Client: The target is a (2Fe-2S) ferredoxin domain-containing protein from a Candidatus Woesearchaeota archaeon.

Target sequence: MQQISTKPLKHILVCTNERPHGKECCSNVQGYEIFRELKDWVKANGLASSVWVTRTGCLGFCNNVGATVVIYPGQLWLREVKKDEIEKIKSLVLESVKQTL

Starting nanobody: EVQLVESGGGVVQPGGSLRLSCVASRITYSDNPIAWYRQTPGNQRDWLATIFSKSLILYADSVKGRFTVSRDNAKNTVYLQMNSLRPEDTALYYCRDQLNEYWGQGTLVTVSS

Folding the sequences together gives this model.
Amino acid sequence: MQQISTKPLKHILVCTNERPHGKECCSNVQGYEIFRELKDWVKANGLASSVWVTRTGCLGFCNNVGATVVIYPGQLWLREVKKDEIEKIKSLVLESVKQTL
Amino acid sequence: EVQLVESGGGVVQPGGSLRLSCVASRITYSDNPIAWYRQTPGNQRDWLATIFSKSLILYADSVKGRFTVSRDNAKNTVYLQMNSLRPEDTALYYCRDQLNEYWGQGTLVTVSS
């Protein structure tokens, strides 16, 4: 086992969990679309080496209102995130990056 | 690792302007963000600005509106344009790869009448 020395400034975790029809999951509330838009945003803005965006399974807060998003370090847990709130997430990420600098 | 070299420091009067240069001595850092810091004696280095891309540059509140970062890809150079300089801007100025722990020698800026 070897420790990786490369680390991002921020790591965004987006729940894209899928479950059988009729169960609450983040895939039913546009979790993958939120993940993809955030991923494309970091690539387009030269952030990809500094801000990692990862899709995950269930983060423990799946519901039929919105997706779960977590930002590390700093442990910012967001539930019920809707697609029209992505610009707010981008602003929160940039403020968090700035505070880390 | 790519070596970054700061230059352009000097003595300037209050209210004056100065442009610092950060030149890559080997391969471009186009994938990693480039940052500017400054340090006064006995203090920690203060972050000033980071250029992530042409469309995304972050500034510390203390220099926002007075300092501008730009990049010239043809010269492998990142610039720090400093306007409306004040005596408190007197410091040793550094550029670095934001994701690297390496620090160069810096370039001295003195703002004095």

Consultant: Every structure and outcome here comes from a computational prediction, not from a measurement.

Client: Numbering each chain sequentially, the first trial changes the binder's L to V at position 56, in CDR2. What happens?

Consultant: L56 rests against the target's N45, L47 and L94. Valine ranks better and becomes the current lead. It keeps those partners, while the framework gains contacts with target T100 and L101 and gives up polar bonds to K98. The shorter, beta-branched side chain probably lets the binder seat more comfortably.

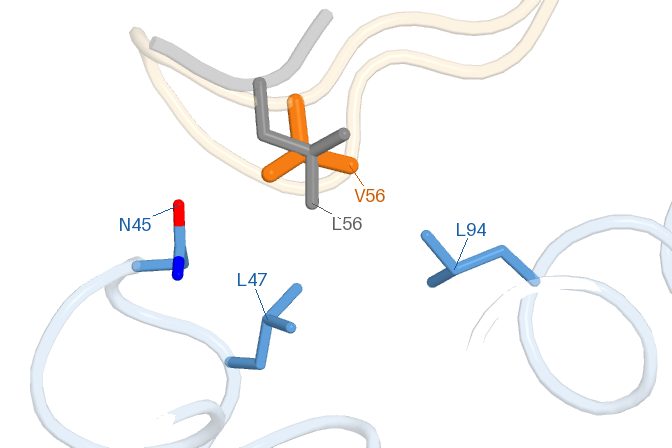
L to V at position 56, with the old side chain gray, the new one orange, and target N45, L47 and L94 blue. Only one of the repeated predictions is pictured each time, with dashes for its possible hydrogen bonds; some don't hold up in repeat predictions, and the text doesn't count them.

Client: What about R to W at position 96, in CDR3?

Consultant: R96 lies against the target's terminal L101. The edit ranks far worse. Tryptophan only grazes L101, and binder Q44 loses it. A rigid ring may be unable to follow the flexible arginine's path.

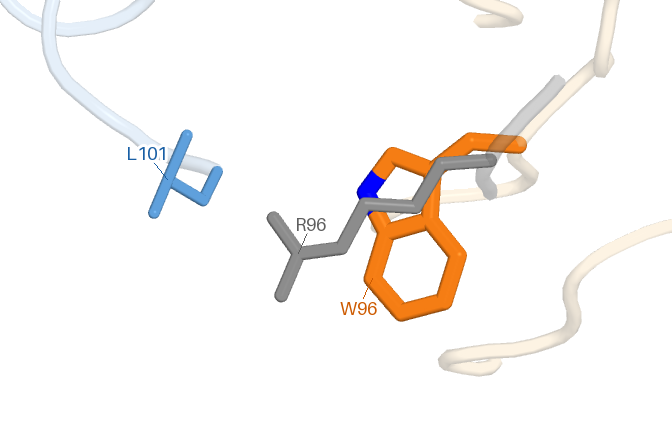
R to W at position 96, beside target L101.

Client: And L to F at position 58, in CDR2?

Consultant: L58 touches L94 and E95 on a target helix. Phenylalanine is predicted to be tolerated, with no real change, so the current lead keeps leucine. The pose shifts and the ring meets target L94, K98 and L101, while binder Y37 and Q44 lose contacts. Gains and losses seem to cancel.

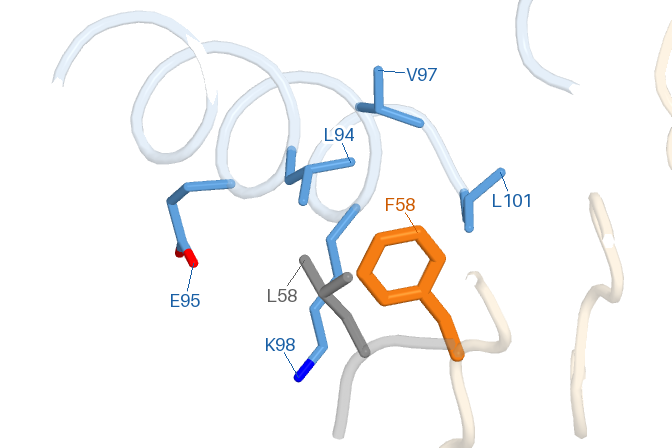
L to F at position 58, with target L94, E95, V97, K98 and L101.

Client: How does F to I at position 52 fare?

Consultant: This CDR2 ring sits among the target's L47, S50, L94 and V97. Predicted affinity falls. Isoleucine retains L47 and V97 but misses the others, suggesting it is too small to cover this largely hydrophobic patch.

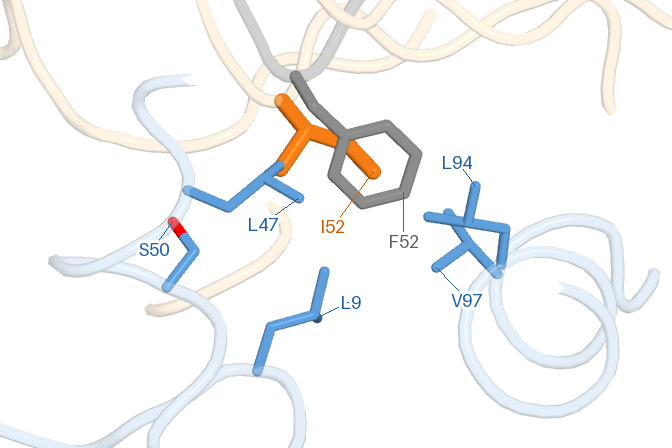
F to I at position 52, among target L9, L47, S50, L94 and V97.

Client: And F to H at position 52?

Consultant: It replaces the same phenylalanine on the same patch. The variant ranks far worse, and no reliable bound arrangement emerges. Histidine is aromatic, but probably too polar for these leucines and valine.

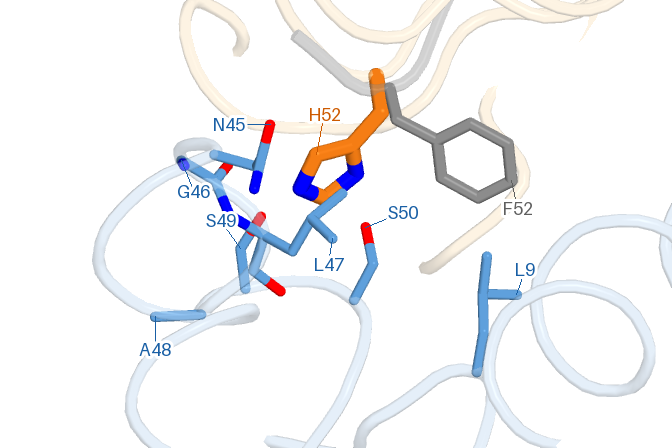
F to H at position 52, laid onto the earlier design's pose near target L9, L47 and S50.

Client: What does R to I at position 96 do?

Consultant: The arginine leans on target L101, and replacing it is predicted to be damaging. Isoleucine makes no lasting target contact. Together with the tryptophan result, this suggests the position needs reach and flexibility.

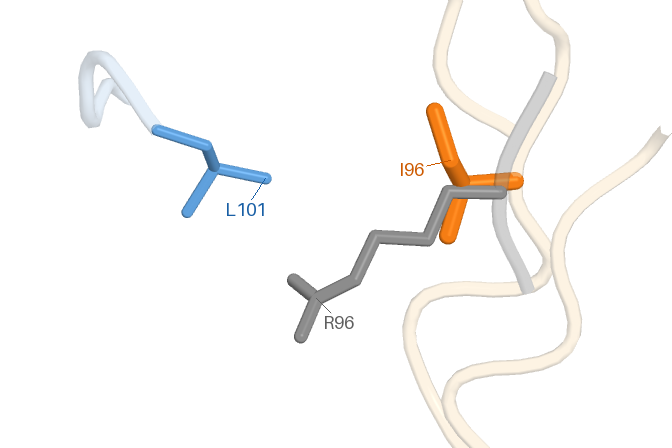
R to I at position 96, beside target L101.

Client: Next is L to V at position 99, in CDR3.

Consultant: L99 touches P8 in the target's N-terminal loop. Predicted affinity rises, and V99 joins V56 in the current lead. Valine contacts target K7 and L9 instead. Binder D31 also reaches target S49, F52 reaches L9, and S55 hydrogen-bonds to the N45 backbone. A smaller side chain may let the neighboring binder loops settle closer.

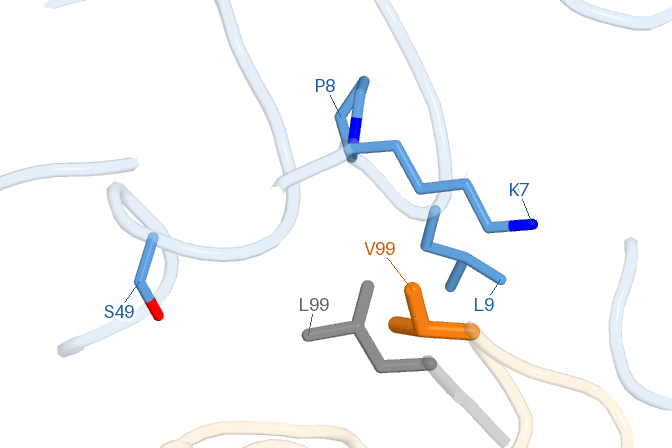
L to V at position 99, with target K7, P8, L9 and S49.

Client: What about T to I at position 50, in CDR2?

Consultant: T50 sits against target V97. This edit ranks worse. The pose shifts, isoleucine meets target L101 instead, and CDR1 loses its contacts with target S49 and S50. Binder D61 gains a salt bridge to target K98, apparently too little to offset a displacement that may stem from the extra bulk.

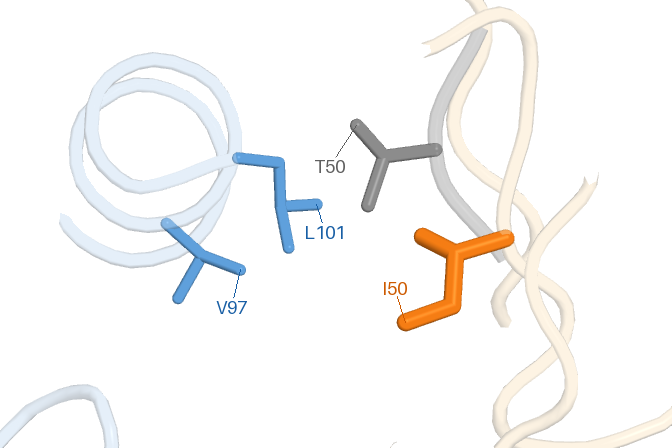
T to I at position 50, near target V97 and L101.

Client: And V to E at position 99?

Consultant: V99 contacts the target's K7 and L9. Predicted affinity falls sharply. In a shifted pose, glutamate hydrogen-bonds to target S49 rather than pairing with K7, and CDR1 loses its hold on S49 and S50. Despite the nearby lysine, this spot seems to prefer compact, nonpolar packing.

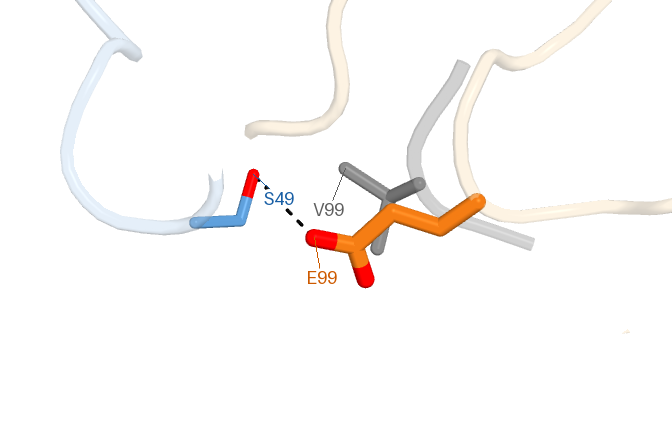
V to E at position 99, near target S49, with the old binder laid onto the new pose.

Client: The next trial combines T to I at position 28, S to R at position 55, V to L at position 56 and N to R at position 100.

Consultant: T28, in CDR1, has no stable target partner. S55 bonds to the target's N45 backbone, V56 touches N45, L47 and L94, and N100 brushes K7. The combination ranks far worse. I28 stays out of contact, R55 bonds to the target's A44 backbone and leans on N45, L56 loses N45, and R100 bonds to the target's S5 backbone. Undoing the valine at 56 is a plausible cause, but this trial cannot separate the edits.

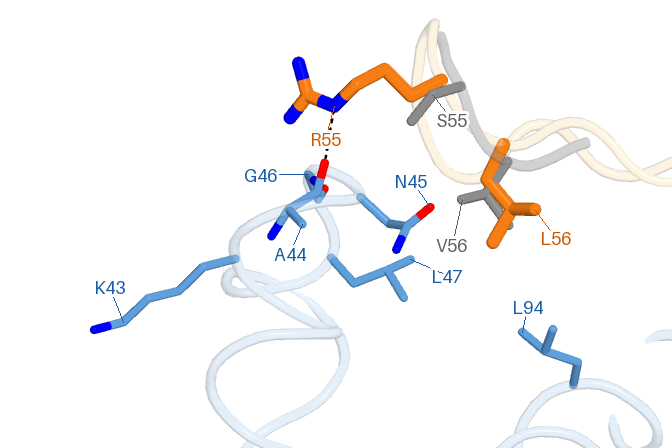
V to L at position 56 and S to R at position 55, with target A44, N45, L47 and L94.

Client: Another combines D to N at position 31, I to M at position 34, F to W at position 52 and S to Y at position 55.

Consultant: In CDR1, D31 touches target S49 and I34 has no regular target contact. F52 covers target L9, L47, L94 and V97, and S55 bonds to the N45 backbone. The set is predicted to be advantageous, so all four edits enter the current lead.

W52 keeps the old ring's partners, adds target V51 and V93, and hydrogen-bonds to the L94 backbone. Y55 rests on target N45, N31 only skims S49 and S50, and M34 stays clear. Tryptophan's broad ring and NH donor plausibly suit a hydrophobic patch edged by backbone, though no single edit can take the credit.

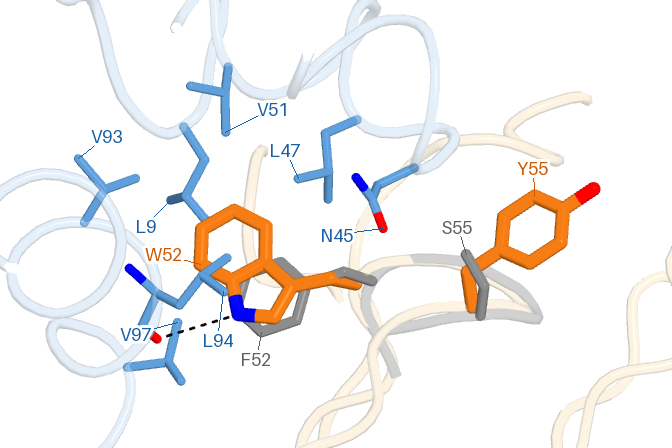
F to W at position 52 and S to Y at position 55, with target L9, N45, L47, V51, V93, L94 and V97.

Client: What happens with V to L at position 56 on its own?

Consultant: V56 still touches target N45, L47 and L94. Leucine is predicted to be severely damaging. It retains only L47, and binder W52 loses its bond to the L94 backbone while gaining one to target S50. The longer side chain probably disturbs how CDR2 sits.

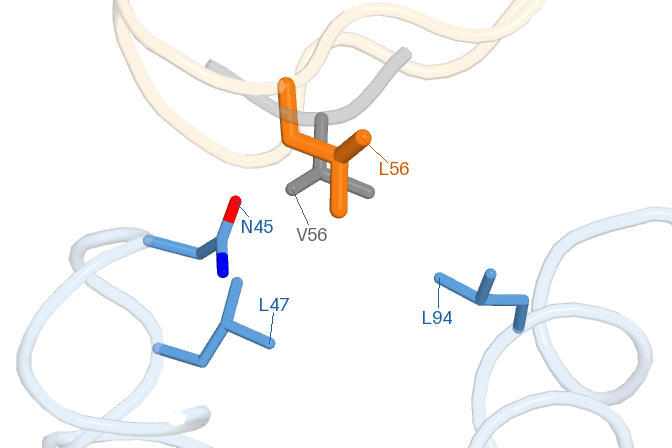
V to L at position 56, with target N45, L47 and L94.

Client: And V to I at position 56?

Consultant: The valine's partners are the same, and the ranking hardly moves, so V56 stays. Isoleucine holds target N45 and L94, though not L47. Like valine it branches at the beta carbon, which suggests that shape is what separates it from the equally large leucine.

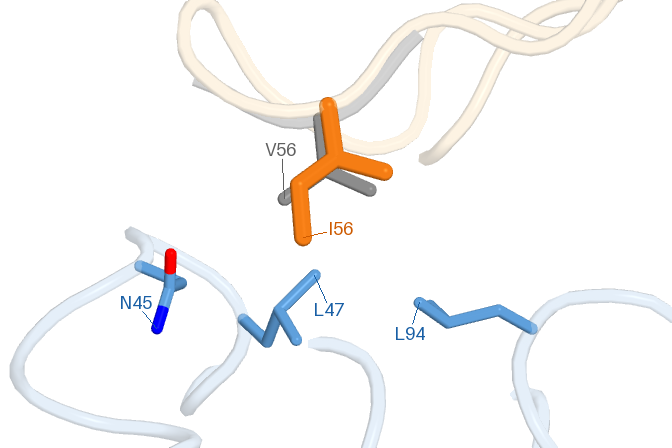
V to I at position 56, with target N45, L47 and L94.

Client: How about V to S at position 56?

Consultant: Again the edit replaces the valine lying on target N45, L47 and L94. Predicted affinity falls steeply, and the binder cannot be placed with confidence. Serine presumably offers the two leucines too little nonpolar surface.

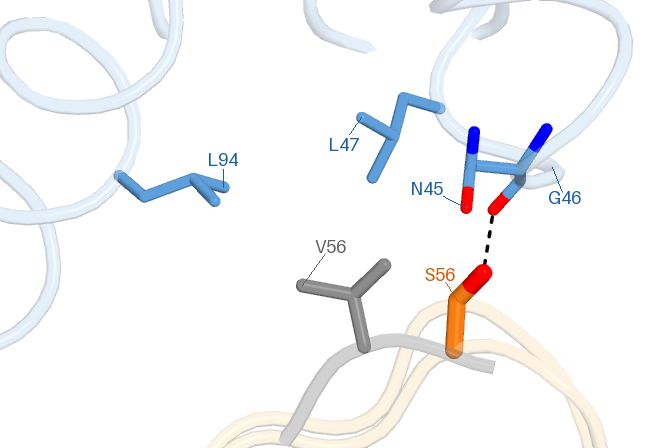
V to S at position 56, near target N45, G46, L47 and L94.

Client: What does L to W at position 58 do?

Consultant: L58 lies along target L94 and E95. Tryptophan ranks worse. It keeps L94 but trades E95 for V97 and K98, while binder P33 slips from target L9 and S50 to V97. Making room for the ring may pull other contacts out of place.

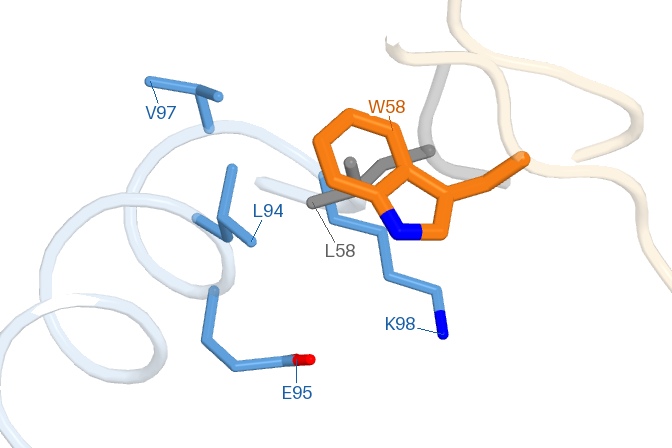
L to W at position 58, with target L94, E95, V97 and K98.

Client: And L to F at position 58, now on the current lead?

Consultant: Leucine's partners are still target L94 and E95. This time the edit ranks far worse. Phenylalanine touches L94 and K98, and the binder's Q44 and R45 lose their contacts with target T100 and L101. The interface may have become less accommodating, so an edit tolerated in one design need not transfer to another.

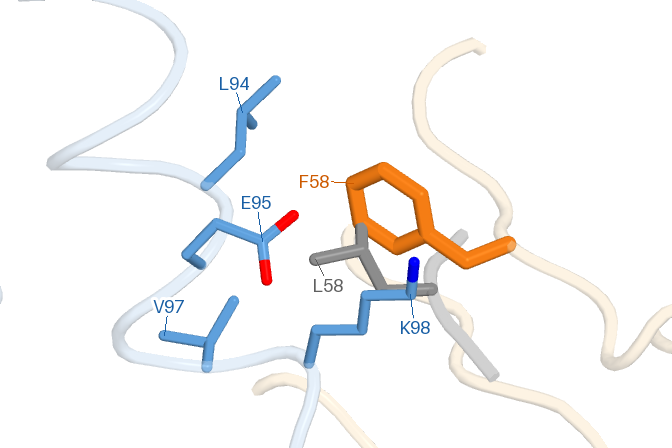
L to F at position 58, with target L94, E95, V97 and K98.

Client: What about L to P at position 58?

Consultant: Exchanging that same leucine on target L94 and E95 is predicted to be highly damaging. Proline has no persistent target contact, and binder W52 loses both target V93 and its bond to L94. Proline's short reach and constrained backbone could both contribute.

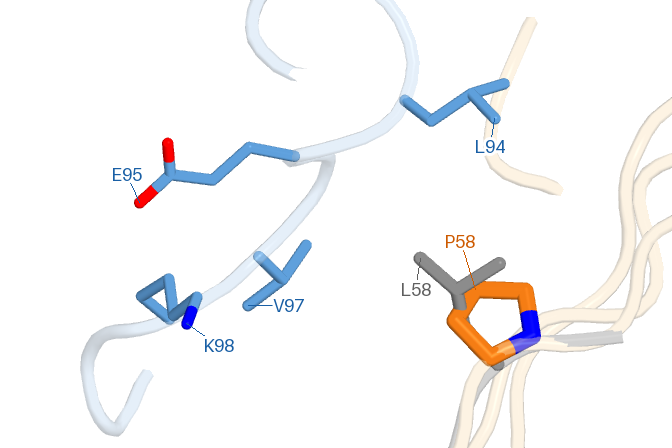
L to P at position 58, with target L94, E95, V97 and K98.

Client: And L to Y at position 58?

Consultant: Compared with leucine on target L94 and E95, tyrosine ranks far worse. Yet it keeps both partners and adds K98, while binder W52 loses only target V93. The contacts don't explain so large a drop.

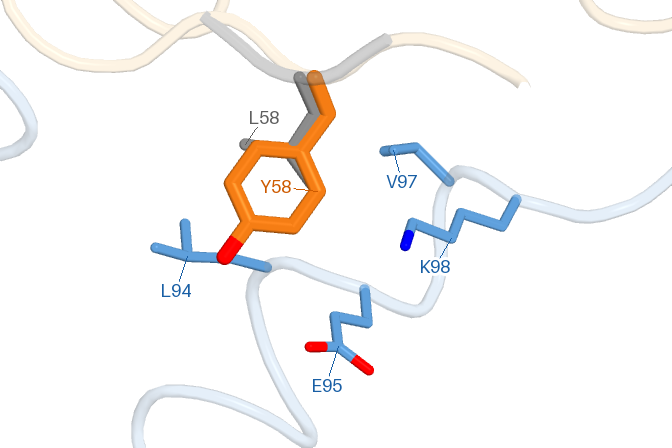
L to Y at position 58, with target L94, E95, V97 and K98.

Client: How does P to E at position 33, in CDR1, fare?

Consultant: P33 nestles against the target's L9 and S50. Predicted affinity falls a long way, and no dependable pose remains to inspect. Glutamate may put a charge against L9 while loosening a loop that proline holds in shape.

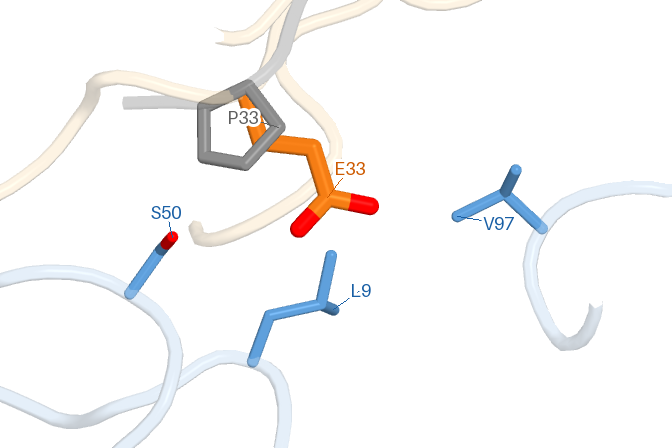
P to E at position 33, laid onto the earlier design's pose near target L9, S50 and V97.

Client: Which design is best overall?

Consultant: The current lead, carrying N31, M34, W52, Y55, V56 and V99. It ranks far better than the start, and its interface is predicted with confidence.

Final sequence: EVQLVESGGGVVQPGGSLRLSCVASRITYSNNPMAWYRQTPGNQRDWLATIWSKYVILYADSVKGRFTVSRDNAKNTVYLQMNSLRPEDTALYYCRDQVNEYWGQGTLVTVSS

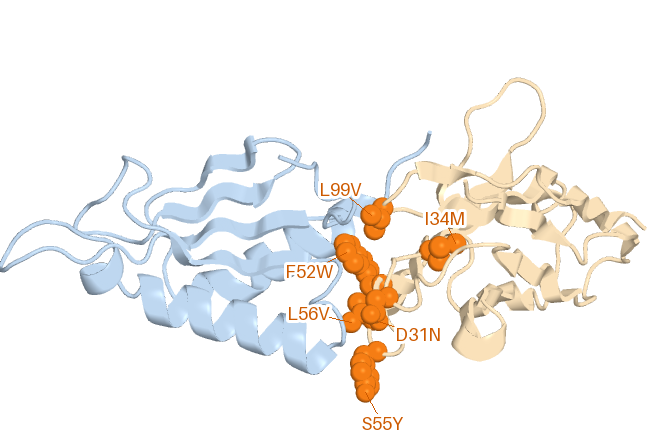
The final complex, with the target pale blue, the binder pale orange and the side chains that differ from the start as orange spheres.

Client: So what does this target want from a binder?

Consultant: The predictions favor covering its hydrophobic L9, L47, L94 and V97 with a large aromatic at binder position 52: phenylalanine, or tryptophan as in the best combination. Around that, they favor a beta-branched hydrophobic residue at 56, leucine at 58 and threonine at 50. Proline at 33 and a compact valine at 99 suit the target's N-terminal loop, while binder Y37, Q44, R45, R96 and W103 hold its C-terminal T100 and L101.

They disfavor glutamate at 33 or 99, histidine or isoleucine at 52, leucine or serine at 56, isoleucine at 50, hydrophobic replacements for R96 and, in the best design, aromatics or proline at 58. Side chains that fit without displacing their neighbors generally rank better than those that simply add bulk.